# Side chains at the interface of a minibinder and a TetR-family regulator

An arginine stood out on the helical surface of the target, a putative TetR-family transcriptional regulator from Leptospira. The starting design, a minibinder of 63 residues, met this side chain with salt bridges, hydrogen bonds and nonpolar packing all at once.

Target sequence: MKKEPTKLRLLSVSRNLFLRQGYSETGLNQIVDEAKTVKASLYQHFSSKEELGKEVLKLYSDENLNLLKTLMKRNPKPLDFIKAWVRILTREARQSQLFGCGMANFRAQISPVETQIRSEIERIANETIECLTEFLKESIQNGYIKPDVNPSTLAKQLFIVYEGVLQSYRLLDDKKSLDELYKIAENLIPIPE

Starting binder: MNDLTWEEQKEYAADILDRMVENGDPLLLDPLVLAMNQFGMDPEQKKEITSMLLDFVEAHDAQ

Predicted starting complex, target first:
């Protein structure tokens, strides 16, 4: 409905600002100015900055899962999937559009009392691990991975590597760090001969 | 917005990608996210649009 265009503008602006400059450094005045609206309109849609932040986190999660699932569908063999994932991350980095992990950056900037944002981040991280787990289960069923592997354990290990690679990229500003995702995954994922 | 058929929504997304190529803009998912939310696309529709982006990326990286 047309009543949602202001809400969508507020979400889109907030998503970009939180990603590029950080949650704590982004004030509501900047958000409403860039969304070409006013605070009263923002409060009609979101009860607080924390509620806006939770909705932005849901967007990050939906986008990330959509990308992962699309890559998995296009690349059913696990190392092909990882390679495609690295190519996307590397492309984003080359275009100055990779800012680390949005969830991790968010987590670093909330106060201890913002427990609902913390819980939402935990839920989203577990959803990502579950998405990877299901893909690895399918990979085992299809004979792409040796069957004596625990897919949940491997999925968590891949998630840890992914987060570490993104954090290393953010800390070192070194695009070559992204290649470690594939190199480490290649050692972790036991491919049948 | 909601008046467009799924085929017309796909054409809208393809037009976004074509303009990004014409302008020399980065081929990223972000501009398509606005369209996905605007049309209320379901998860399978979002996957198809994302796959369209990836096809464009592969075609232009091969050059």
């Amino acid at each position: 409905m047309k009543k949602e265009p202001t809400k969508l503008r507020l979400l889109s602006v907030s998503r970009n600002l939180f990603l590029r400059q950080g949650y704590s450094e982004t004030g509501l005045n900047q958000i409403v100015d860039e969304a070409k609206t006013v605070k009263a309109s923002l409060y009609q849609h979101f009860s607080s900055k924390e509620e806006l932040g939770k909705e932005v986190l849901k967007l990050y999660s939906d986008e990330n899962l959509n990308l992962l699932k699309t890559l998995m569908k296009r690349n059913p063999k696990p190392l092909d999937f990882i390679k495609a994932w690295v190519r996307i991350l590397t492309r984003e980095a080359r275009q100055s559009q990779l800012f680390g992990c949005g969830m991790a950056n968010f987590r670093a900037q909330i106060s201890p009392v913002e427990t609902q944002i913390r819980s939402e981040i935990e839920r989203i991280a577990n959803e990502t691990i579950e998405c990877l787990t299901e893909f690895l289960k399918e990979s085992i069923q299809n004979g792409y991975i040796k069957p004596d592997v625990n897919p949940s354990t491997l999925a968590k290990q891949l998630f840890i590597v992914y987060e570490g690679v993104l954090q290393s990229y953010r800390l070192l500003d070194d695009k070559k760090s992204l290649d470690e995702l594939y190199k480490i995954a290649e050692n972790l994922i036991p491919i049948p001969e | 917005m909601n008046d467009l058929t799924w085929e017309e929504q796909k054409e809208y997304a393809a037009d976004i990608l074509d303009r990004m190529v014409e302008n020399g803009d980065p081929l990223l998912l972000d501009p398509l996210v606005l369209a996905m939310n605007q049309f209320g696309m379901d998860p399978e529709q979002k996957k198809e649009i994302t796959s369209m982006l990836l096809d464009f990326v592969e075609a232009h990286d091969a050059q």

Nothing was measured at the bench, and every structure and change in binding below was predicted by a model. Each mutant was built on the best design so far, called the template, and compared with it.

## Polar contacts on helices 2 and 3

The first mutant combined D30E and K47D. On binder helix 2, D30 had formed a salt bridge with target R15. On helix 3, K47 had rested against target K69 and made a backbone hydrogen bond to N66. With both edits in place, the target was predicted to be engaged far better than by the starting design.

The longer E30 hydrogen-bonded to target S12 and lay against R15, L59 and E63, while D47 hydrogen-bonded to target T70 and formed a salt bridge with K73. Extra reach and a complementary charge probably helped, though their shares could not be separated. This mutant became the template.

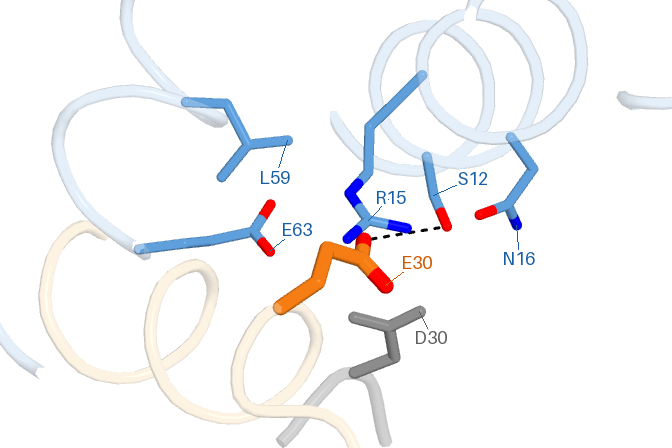
D30E beside target S12, R15, L59 and E63, with the old side chain gray, the new one orange and target residues blue. Dashes in these pictures mark polar contacts in a single prediction; some don't hold up in repeat predictions, and the text doesn't count them.

Next came T50Y and D55E on helix 3, where T50 had touched target T70 and D55 had paired with the prominent arginine, target R74. Against the template, this mutant was at a large disadvantage in predicted binding.

Y50 spread over target N66, L67 and T70, and E55 kept the salt bridge. Since the charge pair survived, the bulky ring was the likelier burden.

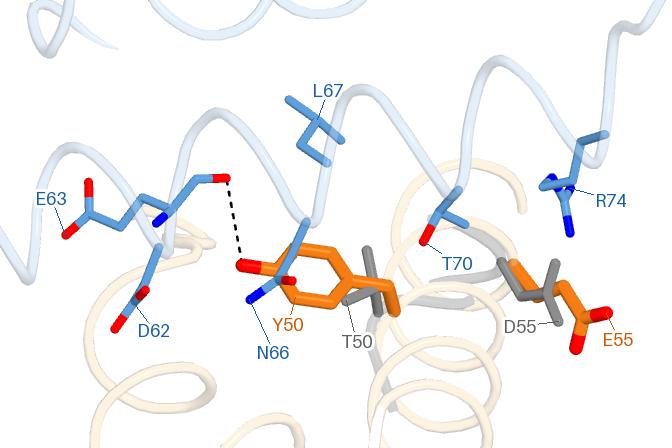
T50Y and D55E with target N66, L67, T70 and R74.

L29Y was paired with S51T. Binder L29 had nestled against target E63 and L67, whereas S51 had only grazed T70 and R74. When these edits were introduced, the modelled complex was weaker.

Y29 added contact with target N66, and T51 remained peripheral. Binder E30 gained a salt bridge to target R15 but also sat near the like charge of E63, so the larger ring may have unsettled its neighbor.

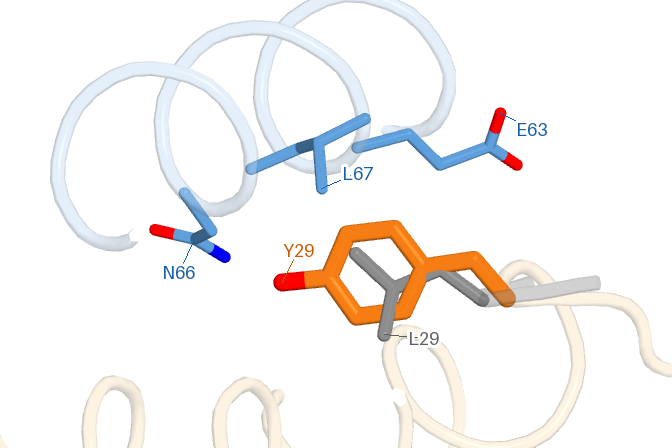
L29Y beside target E63, N66 and L67.

## The end of helix 3 and its flanks

M36H and D61E changed two lightly engaged binder residues: M36 had brushed target N66, and D61 had skimmed R91 and R94. Here the edits sharply lowered predicted binding.

The model could not place this binder reliably, so no contacts were available to explain the loss or assign it to either edit.

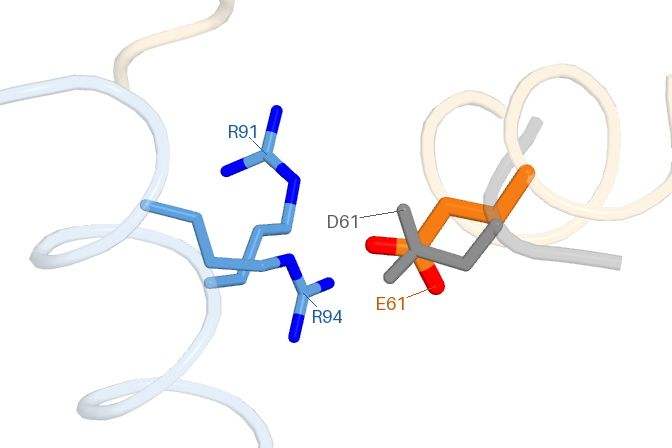
D61E with target R91 and R94.

D55W and D61W replaced two acids on helix 3, the first paired with target R74 and the second loosely adjoining R91 and R94. With the tryptophans in place, computed engagement of the target was far worse than the template's.

Again no trustworthy arrangement emerged. Trading negative charges for large rings beside several arginines was plausibly costly, but that inference rested on chemistry alone.

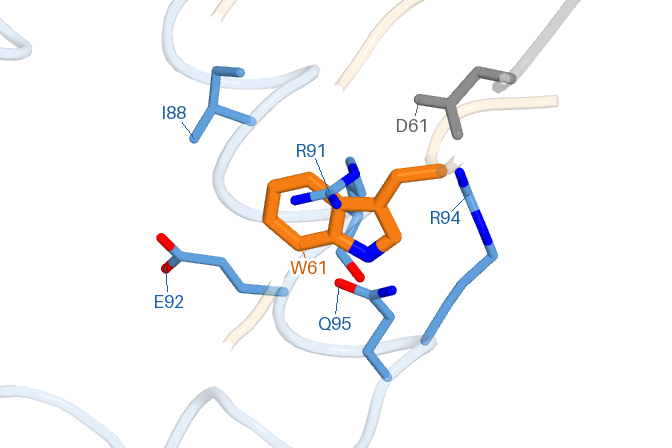
D61W laid onto the template's pose, near target I88, R91, R94 and Q95.

## Around target E63 and L67

L27N and E30D were made together. In the binder's loop, L27 had made a backbone hydrogen bond to target R91, while E30 had bonded to S12 and touched R15, L59 and E63. In predicted binding, the comparison went heavily to the template.

N27 merely brushed target Q97, and neighboring binder L28 lost its contact there. D30 formed a salt bridge with target R15, but gave up S12 and lay close to acidic E63. Either the shorter acid or the disturbed loop could have been responsible.

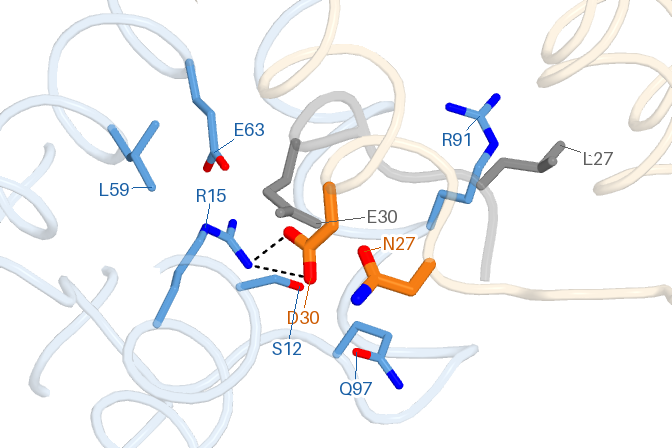
E30D and L27N with target S12, R15, E63, R91 and Q97.

T50Y was then tested alone, replacing the threonine that leaned on target T70. When it was introduced, the predicted complex was much weaker.

Y50 again covered target N66, L67 and T70, but binder L29 lost target L67, E30 lost E63, and L27 lost its bond to R91. Tyrosine was thus enough to do the damage without D55E, probably because it was too large to let the rest of the binder settle.

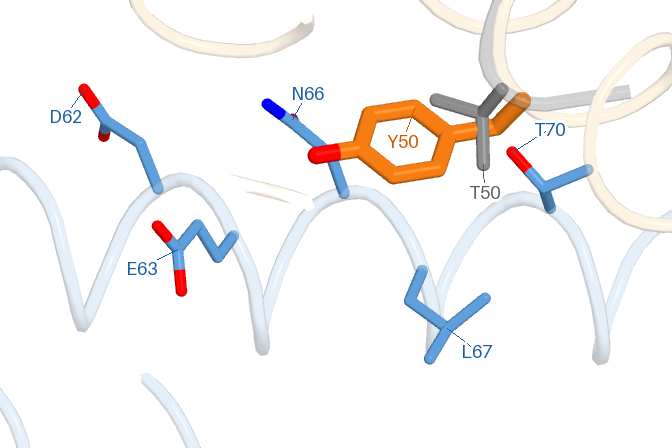
T50Y among target E63, N66, L67 and T70.

E30L removed the binder carboxylate that had hydrogen-bonded to target S12, next to R15, L59 and E63. Here the edit lowered computed binding.

L30 still lay against target R15 and L59 and made a backbone hydrogen bond to E63, but the S12 bond was gone. This suggested that glutamate's polar tip supplied something packing could not replace.

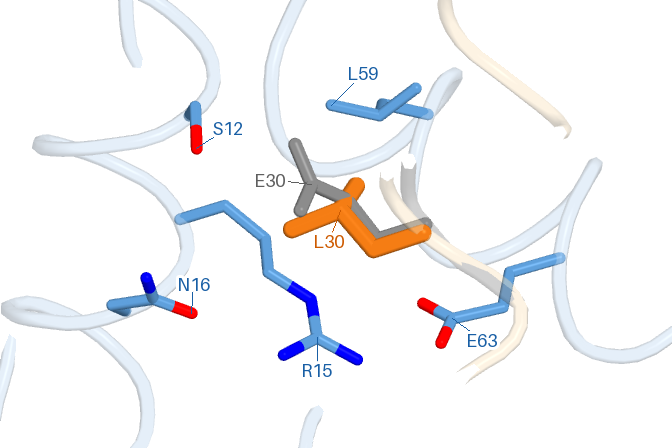
E30L beside target S12, R15, L59 and E63.

E30R and M36N reversed the charge of that same S12 partner and replaced the methionine at the edge of target N66. With these edits in place, the target was expected to be held less well than by the template.

The binder shifted, and R30 formed a salt bridge with target E92 and a hydrogen bond to N64. N36 had no lasting partner. The new bonds apparently did not repay what was lost, including the contacts of binder L29 with target E63 and binder V33 with target L59.

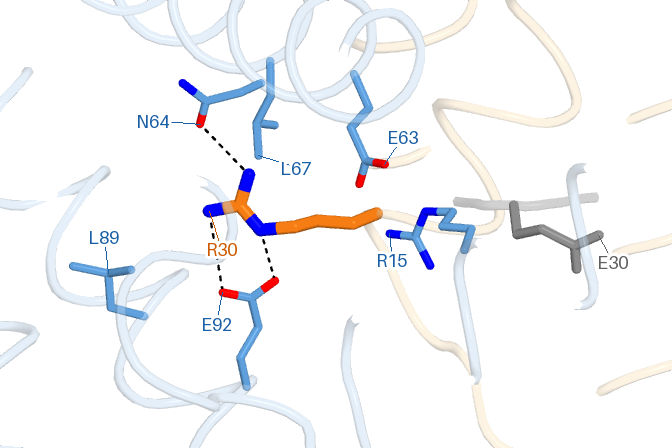
E30R near target R15, N64 and E92, with the template binder laid onto the new pose.

## The patches at target R91 and D62

V57W and D61E altered the end of helix 3, where V57 had rested on target R91 and D61 had scarcely reached R91 and R94. Mutant versus template was roughly a tie in predicted binding.

W57 covered target I88 and R91, and E61 formed salt bridges with R87 and R91. The contacts did not explain why this brought no gain. Because D61E was tolerated here, M36H became the stronger suspect in the earlier pair.

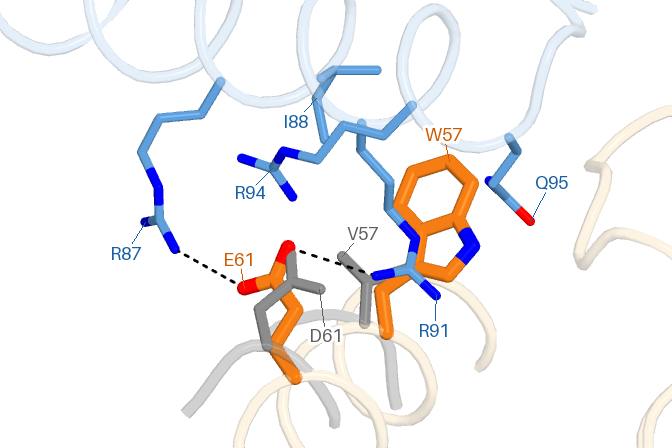
V57W and D61E with target R87, I88, R91 and R94.

N37W enlarged a helix 2 residue that had hardly met target D62. When it was introduced, the modelled complex was tighter.

W37 lay against target L11, K58, L59 and D62 and hydrogen-bonded to D62. An indole offers a broad nonpolar face and an NH donor, which probably suited this mixture of leucines and an acid. N37W joined D30E and K47D in the template.

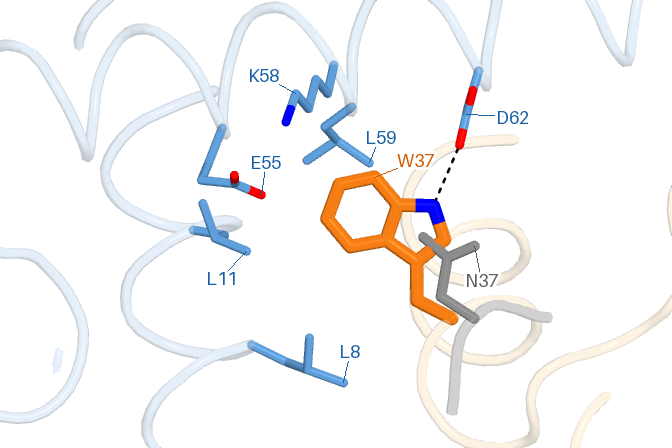
N37W among target L11, K58, L59 and D62.

## Target N66 and the binder's loop

K46L and D47G followed on helix 3. K46 had touched target N66, and D47 had bonded to T70 and K73. Here the edits greatly reduced predicted binding.

L46 still touched target N66, but G47 lost both the hydrogen bond and the salt bridge. Glycine also tends to destabilize helices, so D47G was the more probable cause.

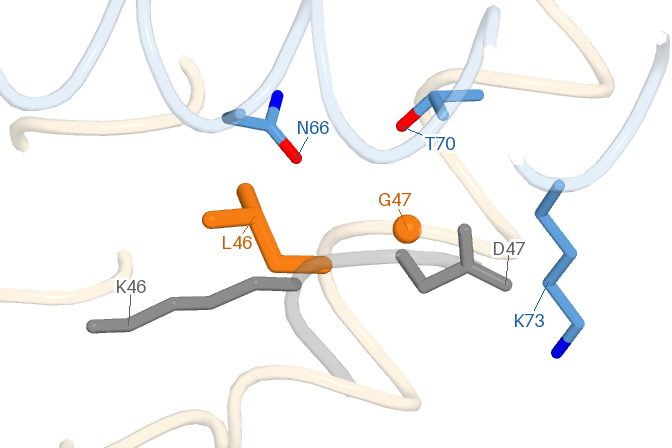
D47G and K46L with target N66, T70 and K73.

P26K came with M36Q. Binder P26 had sat against target Q95 and Q97, and in this template M36 rested on N66. With the pair in place, predicted engagement of the target was poorer than the template's.

K26 kept target Q97 but approached positively charged R20, and binder L28 lost its hold on Q97. Q36 hydrogen-bonded to target N66. Charge repulsion and the loss of proline's rigidity offered an explanation, although a cost from M36Q could not be excluded.

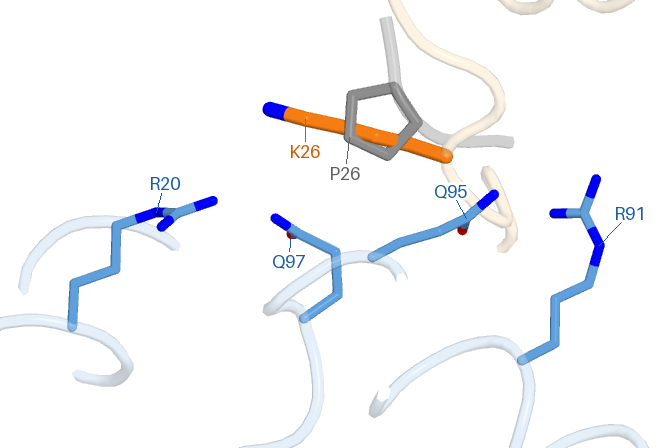
P26K near target R20, Q95 and Q97.

K46Q and L53F changed a binder lysine lying on target N66 and a leucine with no consistent target contact. Against the template, the advantage in computed binding went to the mutant.

Q46 only skimmed target N66, whereas F53 reached L67. Binder T50 also gained contact with target L67, and backbone hydrogen bonds linked binder L27 to target Q95 and binder S51 to target R74. The phenyl ring plausibly filled a nonpolar gap, but neither edit was tested alone. Both were carried into the template.

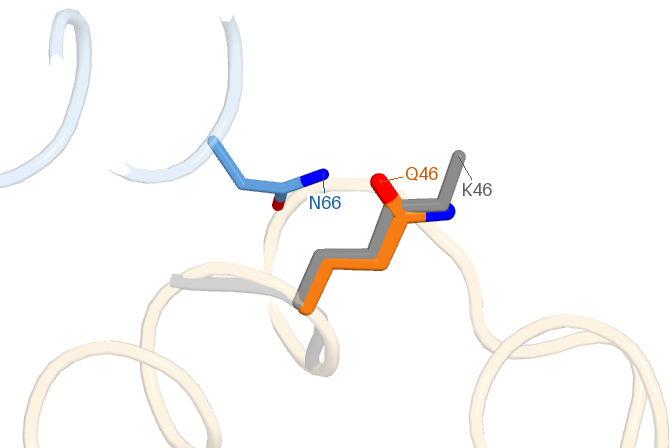
K46Q beside target N66.

## Helix 2 and the rim of the site

Q38W replaced a binder glutamine that had lain against target P5 and L8. Here the edit kept predicted binding about steady.

W38 retained those partners and added target E4. The extra bulk probably remained too exposed to matter, and the template kept Q38.

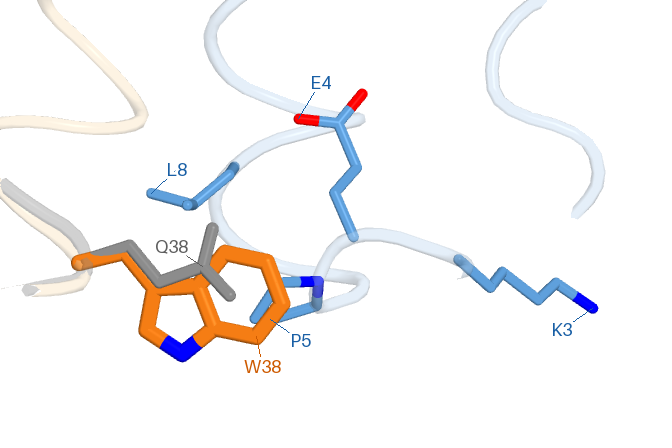
Q38W with target E4, P5 and L8.

Q46S shortened the binder residue that just reached target N66. With serine in place, the target was predicted to be engaged about as well as by the template.

S46 made similarly faint contact, suggesting that neither side chain contributed much. Q46 was retained.

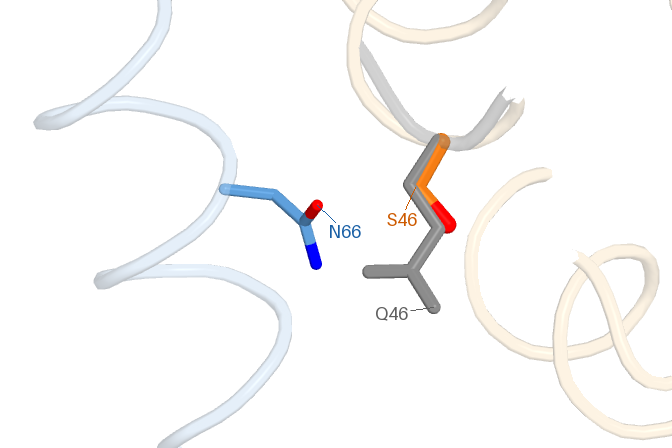
Q46S next to target N66.

L29Y and L34H replaced two helix 2 leucines, the first against target E63 and L67 and the second against L8, S12 and L59. When they were introduced, the computed complex was weaker.

Both rings kept the old partners, and Y29 added target N66. However, binder V33, M36 and Q38 lost contact with target D62, N66 and L8, respectively. As in the other L29Y mutant, binder E30 lay close to target E63, hinting that tyrosine disturbed the seating of the helix, though H34 may have contributed.

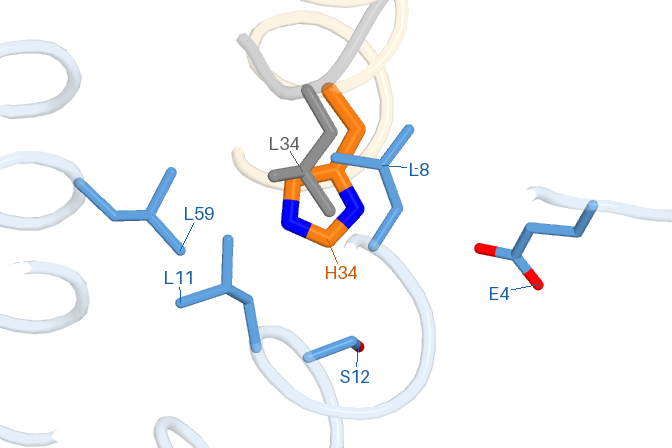
L34H among target L8, S12 and L59.

## The whole interface

The best design carried D30E, N37W, K46Q, K47D and L53F. It was predicted to bind far better than the start, with a confidently modelled interface.

Final binder: MNDLTWEEQKEYAADILDRMVENGDPLLLEPLVLAMWQFGMDPEQQDEITSMFLDFVEAHDAQ

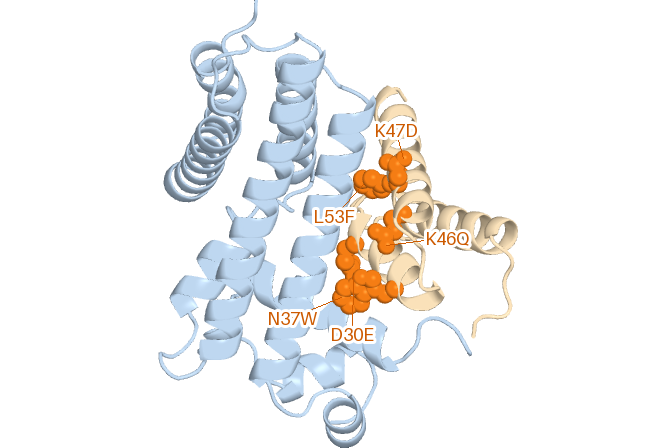
The final complex, with the target pale blue, the binder pale orange and side chains that differ from the start as orange spheres.

On binder helix 2, the predictions favored glutamate at position 30, long and polar enough to bond to target S12 beside R15, and tryptophan at 37, covering target L11 and L59 while bonding to D62. On helix 3, they favored aspartate at 47 for target T70 and K73, and compact threonine at 50. The best design also had phenylalanine at 53 against target L67 and kept an acid at 55 facing target R74.

Evidence from paired edits supported keeping the binder's proline at 26, leucines at 29 and 34, and methionine at 36, while positions 38 and 46 had some latitude. The predictions argued most directly against tyrosine at 50 and leucine at 30, and more tentatively against glycine at 47, positive charges at 26 or 30, and tryptophans replacing the acids at 55 and 61. Large rings fared best where the old side chain had left a nonpolar patch of the target out of reach.